The surface covered by this antibody Fv was largely helical, with adjoining loops, and it mixed charged side chains with polar and aromatic ones. It belonged to a DUF503 domain-containing protein from Bacillota, possibly a single domain of the full protein.

Target sequence: MKHRLGLLSLELHFPLAHSLKDKRAIVKSLIAKIRGRFNVSVAEVGHQEVWQRARIVIAVVSGNALEVEKTFAAITNFVESALAEGTILDATEELF

Starting Fv: VH: QVQLQESGAEVMKPGASVKISCKATGYTFTDYMMEWMKQRPGGGLEYIGEIDPENGVTYYNEKFKGKATFTADTSSNTAYMQLSSLTSEDSAVYYCARRDVQQDYWGQGTTLTVSS VL: DIELTQSPATLSVTPGDSVSLSCRASQSVYSKLHWYQQKSHEPPRLLIKFANTLASGIPSRFSGSGSGTDFTLSINSVETEDFGMYFCGQSDDLPFTFGGGTKLEIK

Predicted structure:
Amino acid sequence: MKHRLGLLSLELHFPLAHSLKDKRAIVKSLIAKIRGRFNVSVAEVGHQEVWQRARIVIAVVSGNALEVEKTFAAITNFVESALAEGTILDATEELF
Amino acid sequence: QVQLQESGAEVMKPGASVKISCKATGYTFTDYMMEWMKQRPGGGLEYIGEIDPENGVTYYNEKFKGKATFTADTSSNTAYMQLSSLTSEDSAVYYCARRDVQQDYWGQGTTLTVSS
Amino acid sequence: DIELTQSPATLSVTPGDSVSLSCRASQSVYSKLHWYQQKSHEPPRLLIKFANTLASGIPSRFSGSGSGTDFTLSINSVETEDFGMYFCGQSDDLPFTFGGGTKLEIK
């Protein structure tokens, strides 16, 4: 029995966030958009108390490693567009 | 309850422009992409593109670049599509949609007739 | 762009018949293939999401199968309300694309 579990960890930077409330609204909206576009699980896992940083993790299960890789590439591109004024500082993929 | 309400049918002359609206209710407008589709009589659906209502970022199917322009007004929860330089090829039903992993929400459709 | 080819173009049946509609993609879309029903003067109605997941409120006589490039929508014991157009659509790559449709009509 073979399956692929992929994890994509994204380290995000929001240079124009002016409060924790501003940052949390951006992250909430981003997570909603990811969940709406991609058949994945996603959660914020780091920097919850930092105004200009967030870390999110995305998980996908597939019987096809190429689908996992393609999905993560698509999510990364989607997030870059959705952030507008934010950036991805680091993207780490793990395949199990 | 999610609803997408489009503006009413339009009859236009060639060369004109038209703006179709899509008012969203029942969800947080800025949390989801809004998509636009075209359907000609007797034909299949064509994806025109999409807009992120939060930041105005758009994607356009290459076939519709220069023809369609998307905007969104977060104060009224309304998305807009403008079609320019109308020809008879633009006569169709146009849909806005929010297509989710679990469920789709479609506007009722706006019929555009372009005739001389 | 990913081309979706539906066959047959028209399918004439008597209520009670069981039918299968085909959708073939020009390249793998994995499981990111969805099925829609459309009746005259109505927007499309989602039937099947991700090849085989029945959408909310859709009768169990509808089912989907396939992956990669070849997909099938099955209707077990067609009812009179099922006549209309059926489209497949893919969400693997932008631009998203749809098939040309299969018309299901009464014999």

All structures and changes in binding were computational predictions, and none was checked by measurement. Numbering runs sequentially along each chain rather than by an antibody scheme. Binder residues are marked VH or VL, and unmarked residues are the target's. Each variant was made from, and compared with, the best design so far, called the incumbent.

The first edit, VL p.Gln27Asp, replaced a CDR-L1 glutamine that had no steady contact with the target. Predicted affinity was about the same, and the starting design remained the incumbent. The aspartate found no partner either, although VL Tyr30 now rested against Lys70.

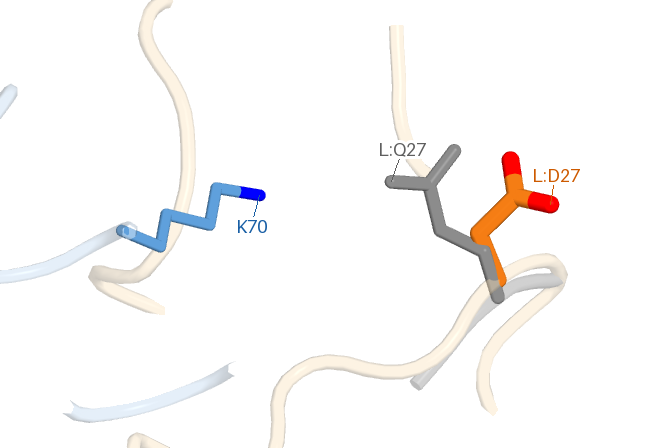
VL p.Gln27Asp near target Lys70, with the old side chain gray, the new one orange and the target blue, as in all close-ups. Throughout, dashed lines are the polar contacts of just the one model drawn; only those that persist from model to model count as bonds in the text.

In CDR-L3, VL p.Asp93Glu lengthened a side chain that formed a salt bridge with Lys70. This variant was expected to be a stronger binder and became the incumbent. Glutamate made the same bridge, so the contacts alone did not explain the gain; its extra methylene may have let the charges meet with less strain.

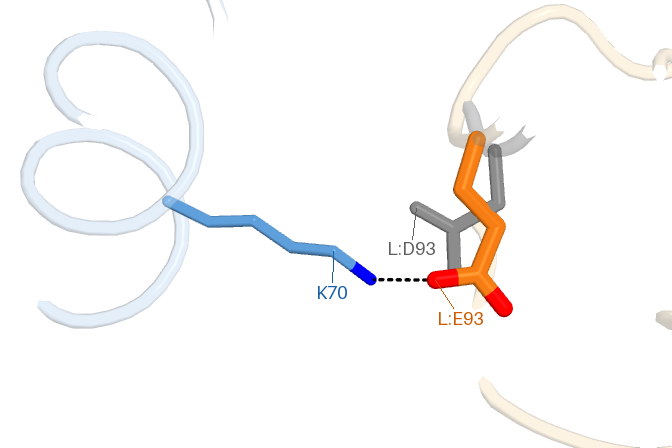
VL p.Asp93Glu with target Lys70.

VH p.Asp31Tyr changed a CDR-H1 residue that hydrogen-bonded to Ser29 and lay against Ser29 and Ala32. The edit was predicted to improve binding and was carried forward with VL Glu93. Tyrosine covered Lys28 as well as Ser29 and Ala32. Its broader contact with the helix apparently outweighed the loss of the aspartate's hydrogen bond and of those from the VH Thr30 backbone to Ser29 and Lys33.

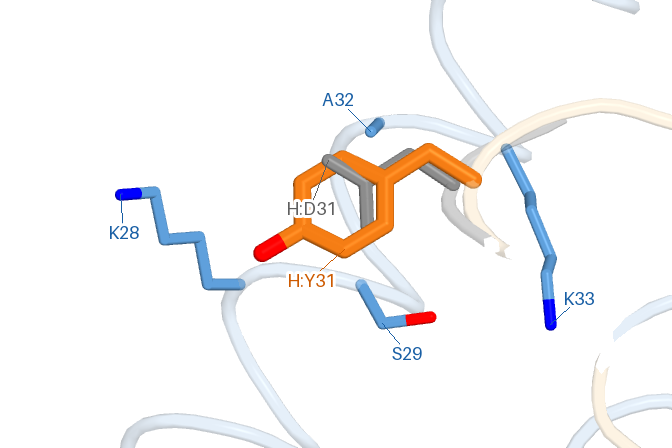
VH p.Asp31Tyr with target Lys28, Ser29, Ala32 and Lys33.

VH p.Asp52Asn neutralized a CDR-H2 aspartate that packed against Lys33 and formed a salt bridge with it. A much weaker binder was expected, and the incumbent stood. The asparagine hydrogen-bonded to His47, outside the original site, while VL Lys32 lost a salt bridge that it made with Glu67 in the incumbent. Since the side chain barely changed in size, the missing charge probably unsettled the whole pose.

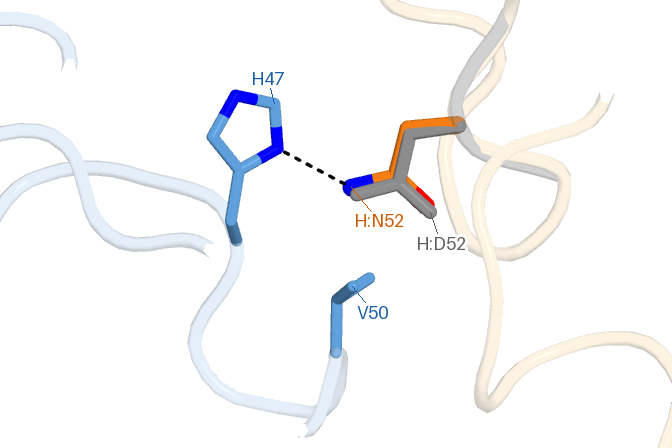
VH p.Asp52Asn with target His47 and Val50, the old binder superposed on the new pose.

VL p.Glu93Ala removed the carboxylate that paired with Lys70. It was expected to reduce affinity and was not kept. Alanine made no lasting contact, which suggested that this salt bridge contributed even with VL Asp92 beside it.

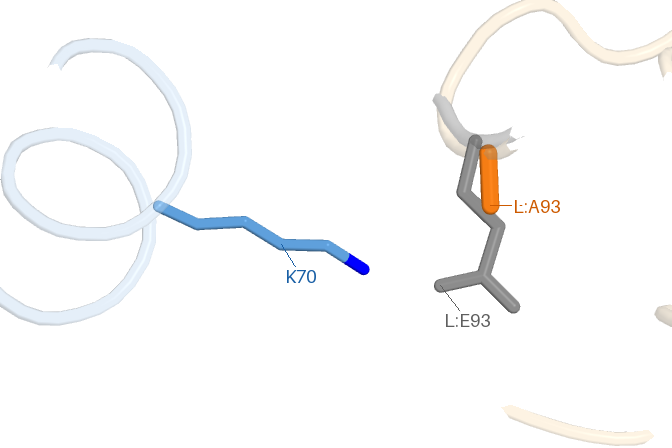
VL p.Glu93Ala with target Lys70.

With VH p.Tyr31Arg, a basic side chain replaced the ring lying over Lys28, Ser29 and Ala32. The prediction was for impaired binding, so tyrosine stayed. Arginine covered the same residues but brought its positive charge close to Lys28, and repulsion was the likely cost.

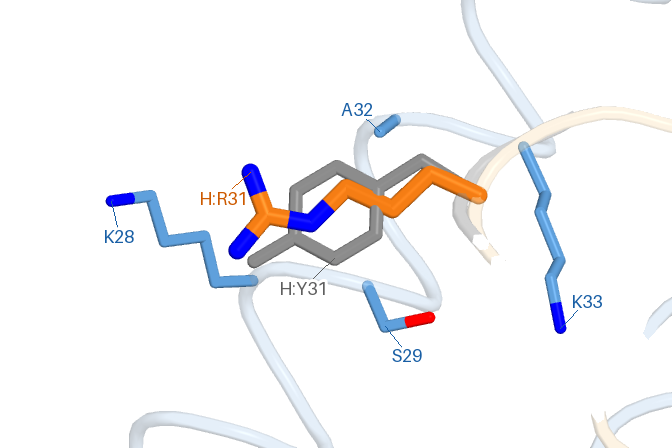
VH p.Tyr31Arg with target Lys28, Ser29, Ala32 and Lys33.

In CDR-H3, VH p.Val101Phe enlarged a residue that nestled against Phe38 and Asn39 and shared a backbone-to-backbone hydrogen bond with Gly36. The variant was expected to bind more weakly and was set aside. Phenylalanine retained only the contact with Asn39, though the VH Thr30 backbone regained its bond to Lys33. The ring was probably too bulky to let the loop's backbone approach Gly36.

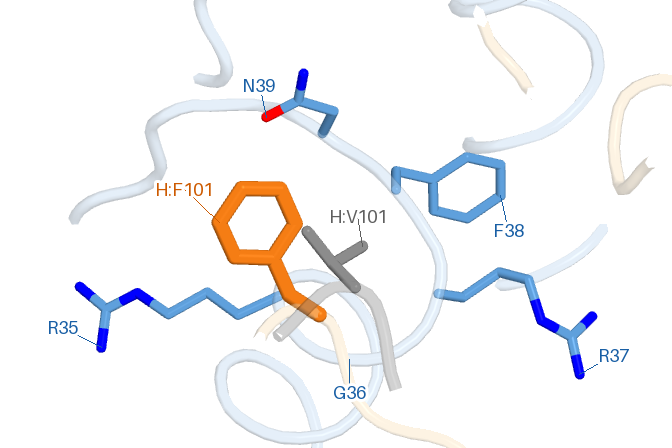
VH p.Val101Phe with target Arg35, Gly36, Arg37, Phe38 and Asn39.

VH p.Asn55Asp introduced a charge where a CDR-H2 asparagine hydrogen-bonded to the backbone of Ser81 and Ala82 and packed against Ala84. The edit was predicted to impair binding severely and was dropped. Aspartate only grazed those residues, and the bridge between VL Lys32 and Glu67 disappeared. An amide can donate hydrogen bonds to backbone carbonyls, whereas a carboxylate cannot and is repelled by them, which plausibly explained the loss.

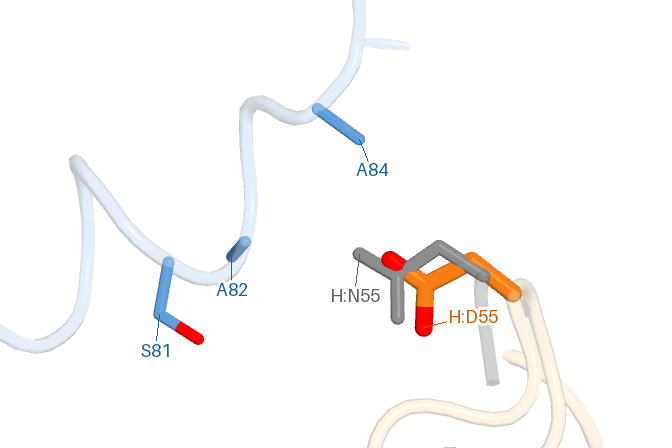
VH p.Asn55Asp with target Ser81, Ala82 and Ala84.

VL p.Ser31Gly removed a CDR-L1 side chain at a position that just brushed Glu67. Affinity was expected to stay much the same, and the incumbent was retained. Glycine made equally faint contact, suggesting that the serine hydroxyl added little.

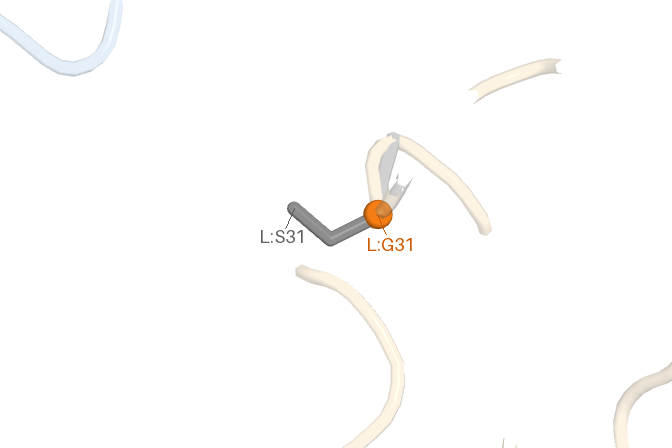
VL p.Ser31Gly, with no target residue near enough to be drawn.

VH p.Val101Asp put an acid in place of the valine that engaged Gly36, Phe38 and Asn39. Reduced affinity was predicted, and valine was kept. Aspartate scarcely reached Arg35 and Gly36. Elsewhere, VL Tyr30 met Leu66, and the backbones of VH Thr30 and VL Ser31 hydrogen-bonded to Lys33 and Glu67 respectively, but VL Lys32 lost its salt bridge. Together with the phenylalanine result, this pointed to a site suited to a compact, nonpolar side chain.

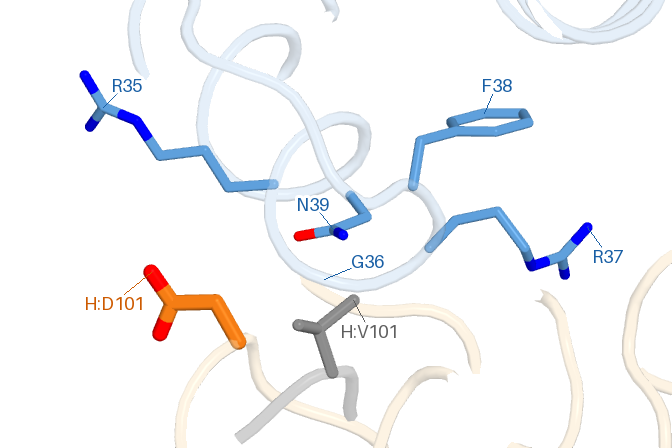
VH p.Val101Asp with target Arg35, Gly36, Arg37, Phe38 and Asn39.

VH p.Asp52Ile exchanged the aspartate paired with Lys33 for a branched hydrocarbon. This variant was expected to be a far weaker binder and was discarded. It could not be placed reliably on the target, so its contacts were unknown. Like asparagine, isoleucine lacked the negative charge, the simplest explanation for both results.

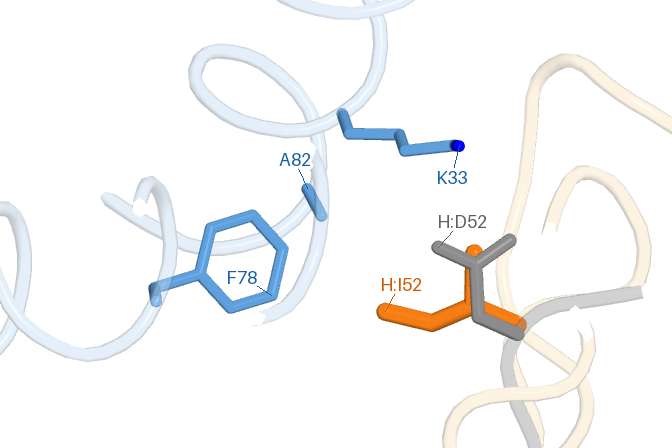
VH p.Asp52Ile superposed on the incumbent's pose, with target Lys33, Phe78 and Ala82.

VL p.Gln27Ala shortened the CDR-L1 glutamine, which in this incumbent lightly touched Lys70. No appreciable change in binding was predicted, and glutamine remained. Alanine, like aspartate earlier, had no steady partner, consistent with a position at the margin of the interface.

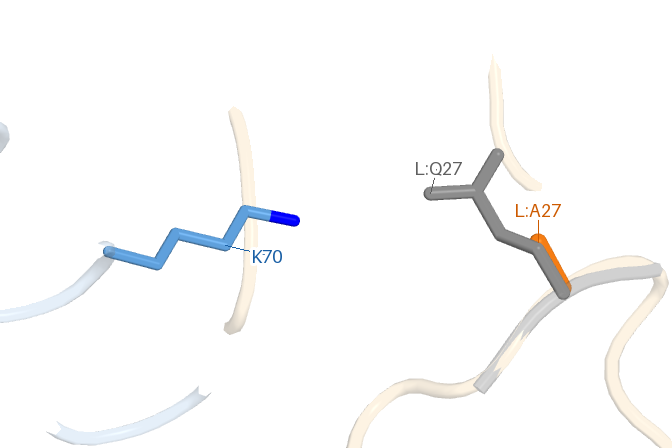
VL p.Gln27Ala near target Lys70.

VL p.Tyr30Leu replaced the CDR-L1 ring that rested on Asn64 and Glu67. It was expected to reduce affinity sharply, leaving the incumbent in place. Leucine touched Glu67 but not Asn64, the VL Lys32 salt bridge was lost, and VH Asp52 no longer packed against Lys33. The tyrosine's long, flat side chain may have helped seat the whole Fv.

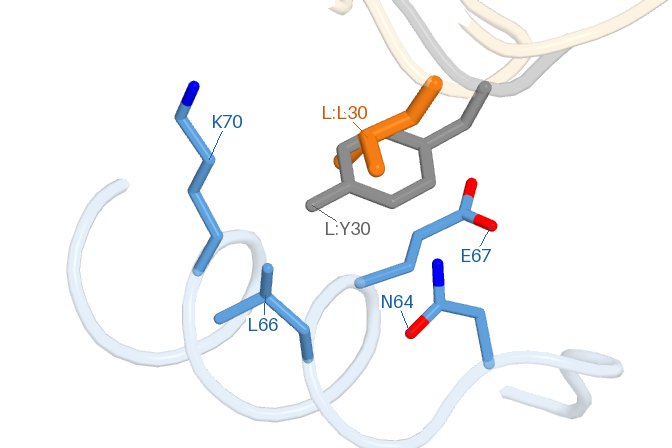
VL p.Tyr30Leu with target Asn64, Leu66, Glu67 and Lys70.

In CDR-L3, VL p.Phe96Glu substituted an acid for the ring lying against Arg37. Binding was predicted to be greatly impaired, and the edit was not adopted. Despite its complementary charge, glutamate made no steady target contact. VH Val101 also lost its packing on Phe38 and Asn39, and VH Asn55 its bond to Ser81, although VH Thr30 recovered its backbone bond to Lys33. The ring probably both supported the arginine and held the neighboring loops in position.

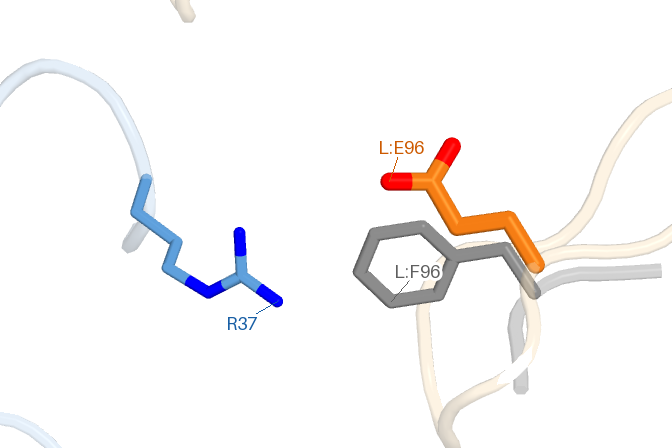
VL p.Phe96Glu with target Arg37.

VH p.Glu50Arg reversed the charge of the CDR-H2 residue that formed a salt bridge with Arg37. A much weaker binder was expected, and glutamate stayed. No trustworthy pose emerged, but a larger, positive side chain facing Arg37 would presumably have brought both repulsion and crowding.

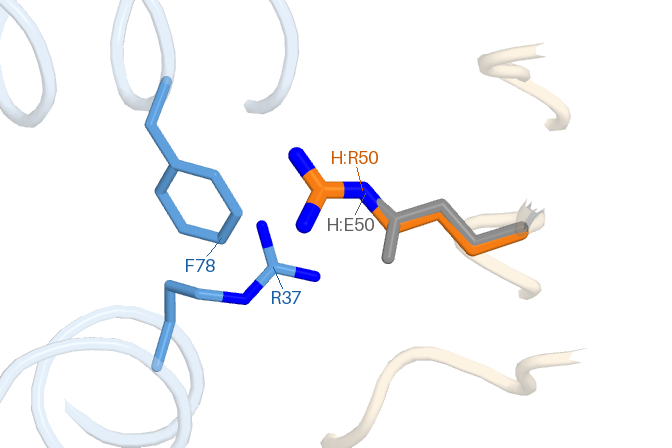
VH p.Glu50Arg superposed on the incumbent's pose, with target Arg37 and Phe78.

The best design overall was therefore VH p.Asp31Tyr + VL p.Asp93Glu. It was expected to be a stronger binder than the starting Fv, and its interface was modelled with confidence.

Final Fv: VH: QVQLQESGAEVMKPGASVKISCKATGYTFTYYMMEWMKQRPGGGLEYIGEIDPENGVTYYNEKFKGKATFTADTSSNTAYMQLSSLTSEDSAVYYCARRDVQQDYWGQGTTLTVSS VL: DIELTQSPATLSVTPGDSVSLSCRASQSVYSKLHWYQQKSHEPPRLLIKFANTLASGIPSRFSGSGSGTDFTLSINSVETEDFGMYFCGQSDELPFTFGGGTKLEIK

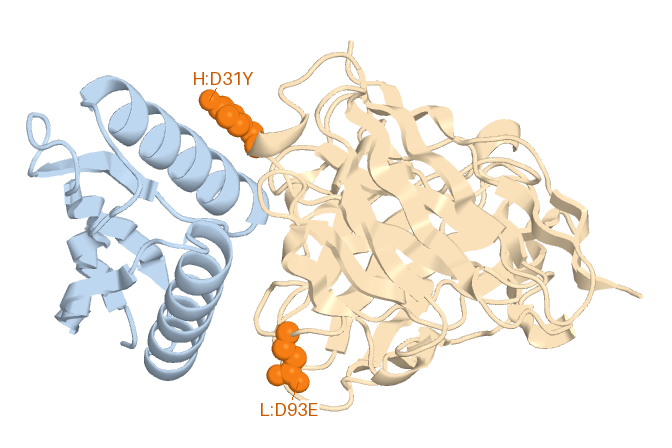
The final complex, with the target pale blue, the binder pale orange and the side chains that differ from the start as orange spheres.

The predictions favored a binder that met this target's basic residues with well-placed acids: VH Asp52 at Lys33, VH Glu50 at Arg37, and glutamate over aspartate or alanine at VL 93, facing Lys70. VH Glu54 and VL Asp92 also paired with Lys33 and Lys70 respectively, but were not tested. Aromatic rings were preferred at VH 31 over the Lys28 to Ala32 stretch, at VL 30 over Asn64 and Glu67, and at VL 96 against Arg37. VH 101 favored compact valine beside Gly36, Phe38 and Asn39, and VH 55 an amide able to donate hydrogen bonds to the backbone of Ser81 and Ala82. VL 27 and VL 31 tolerated the changes tried. The predictions argued against removing the paired acids, placing positive charge beside Lys28 or Arg37, adding bulk at VH 101, and introducing acids where the target called for packing or a hydrogen-bond donor.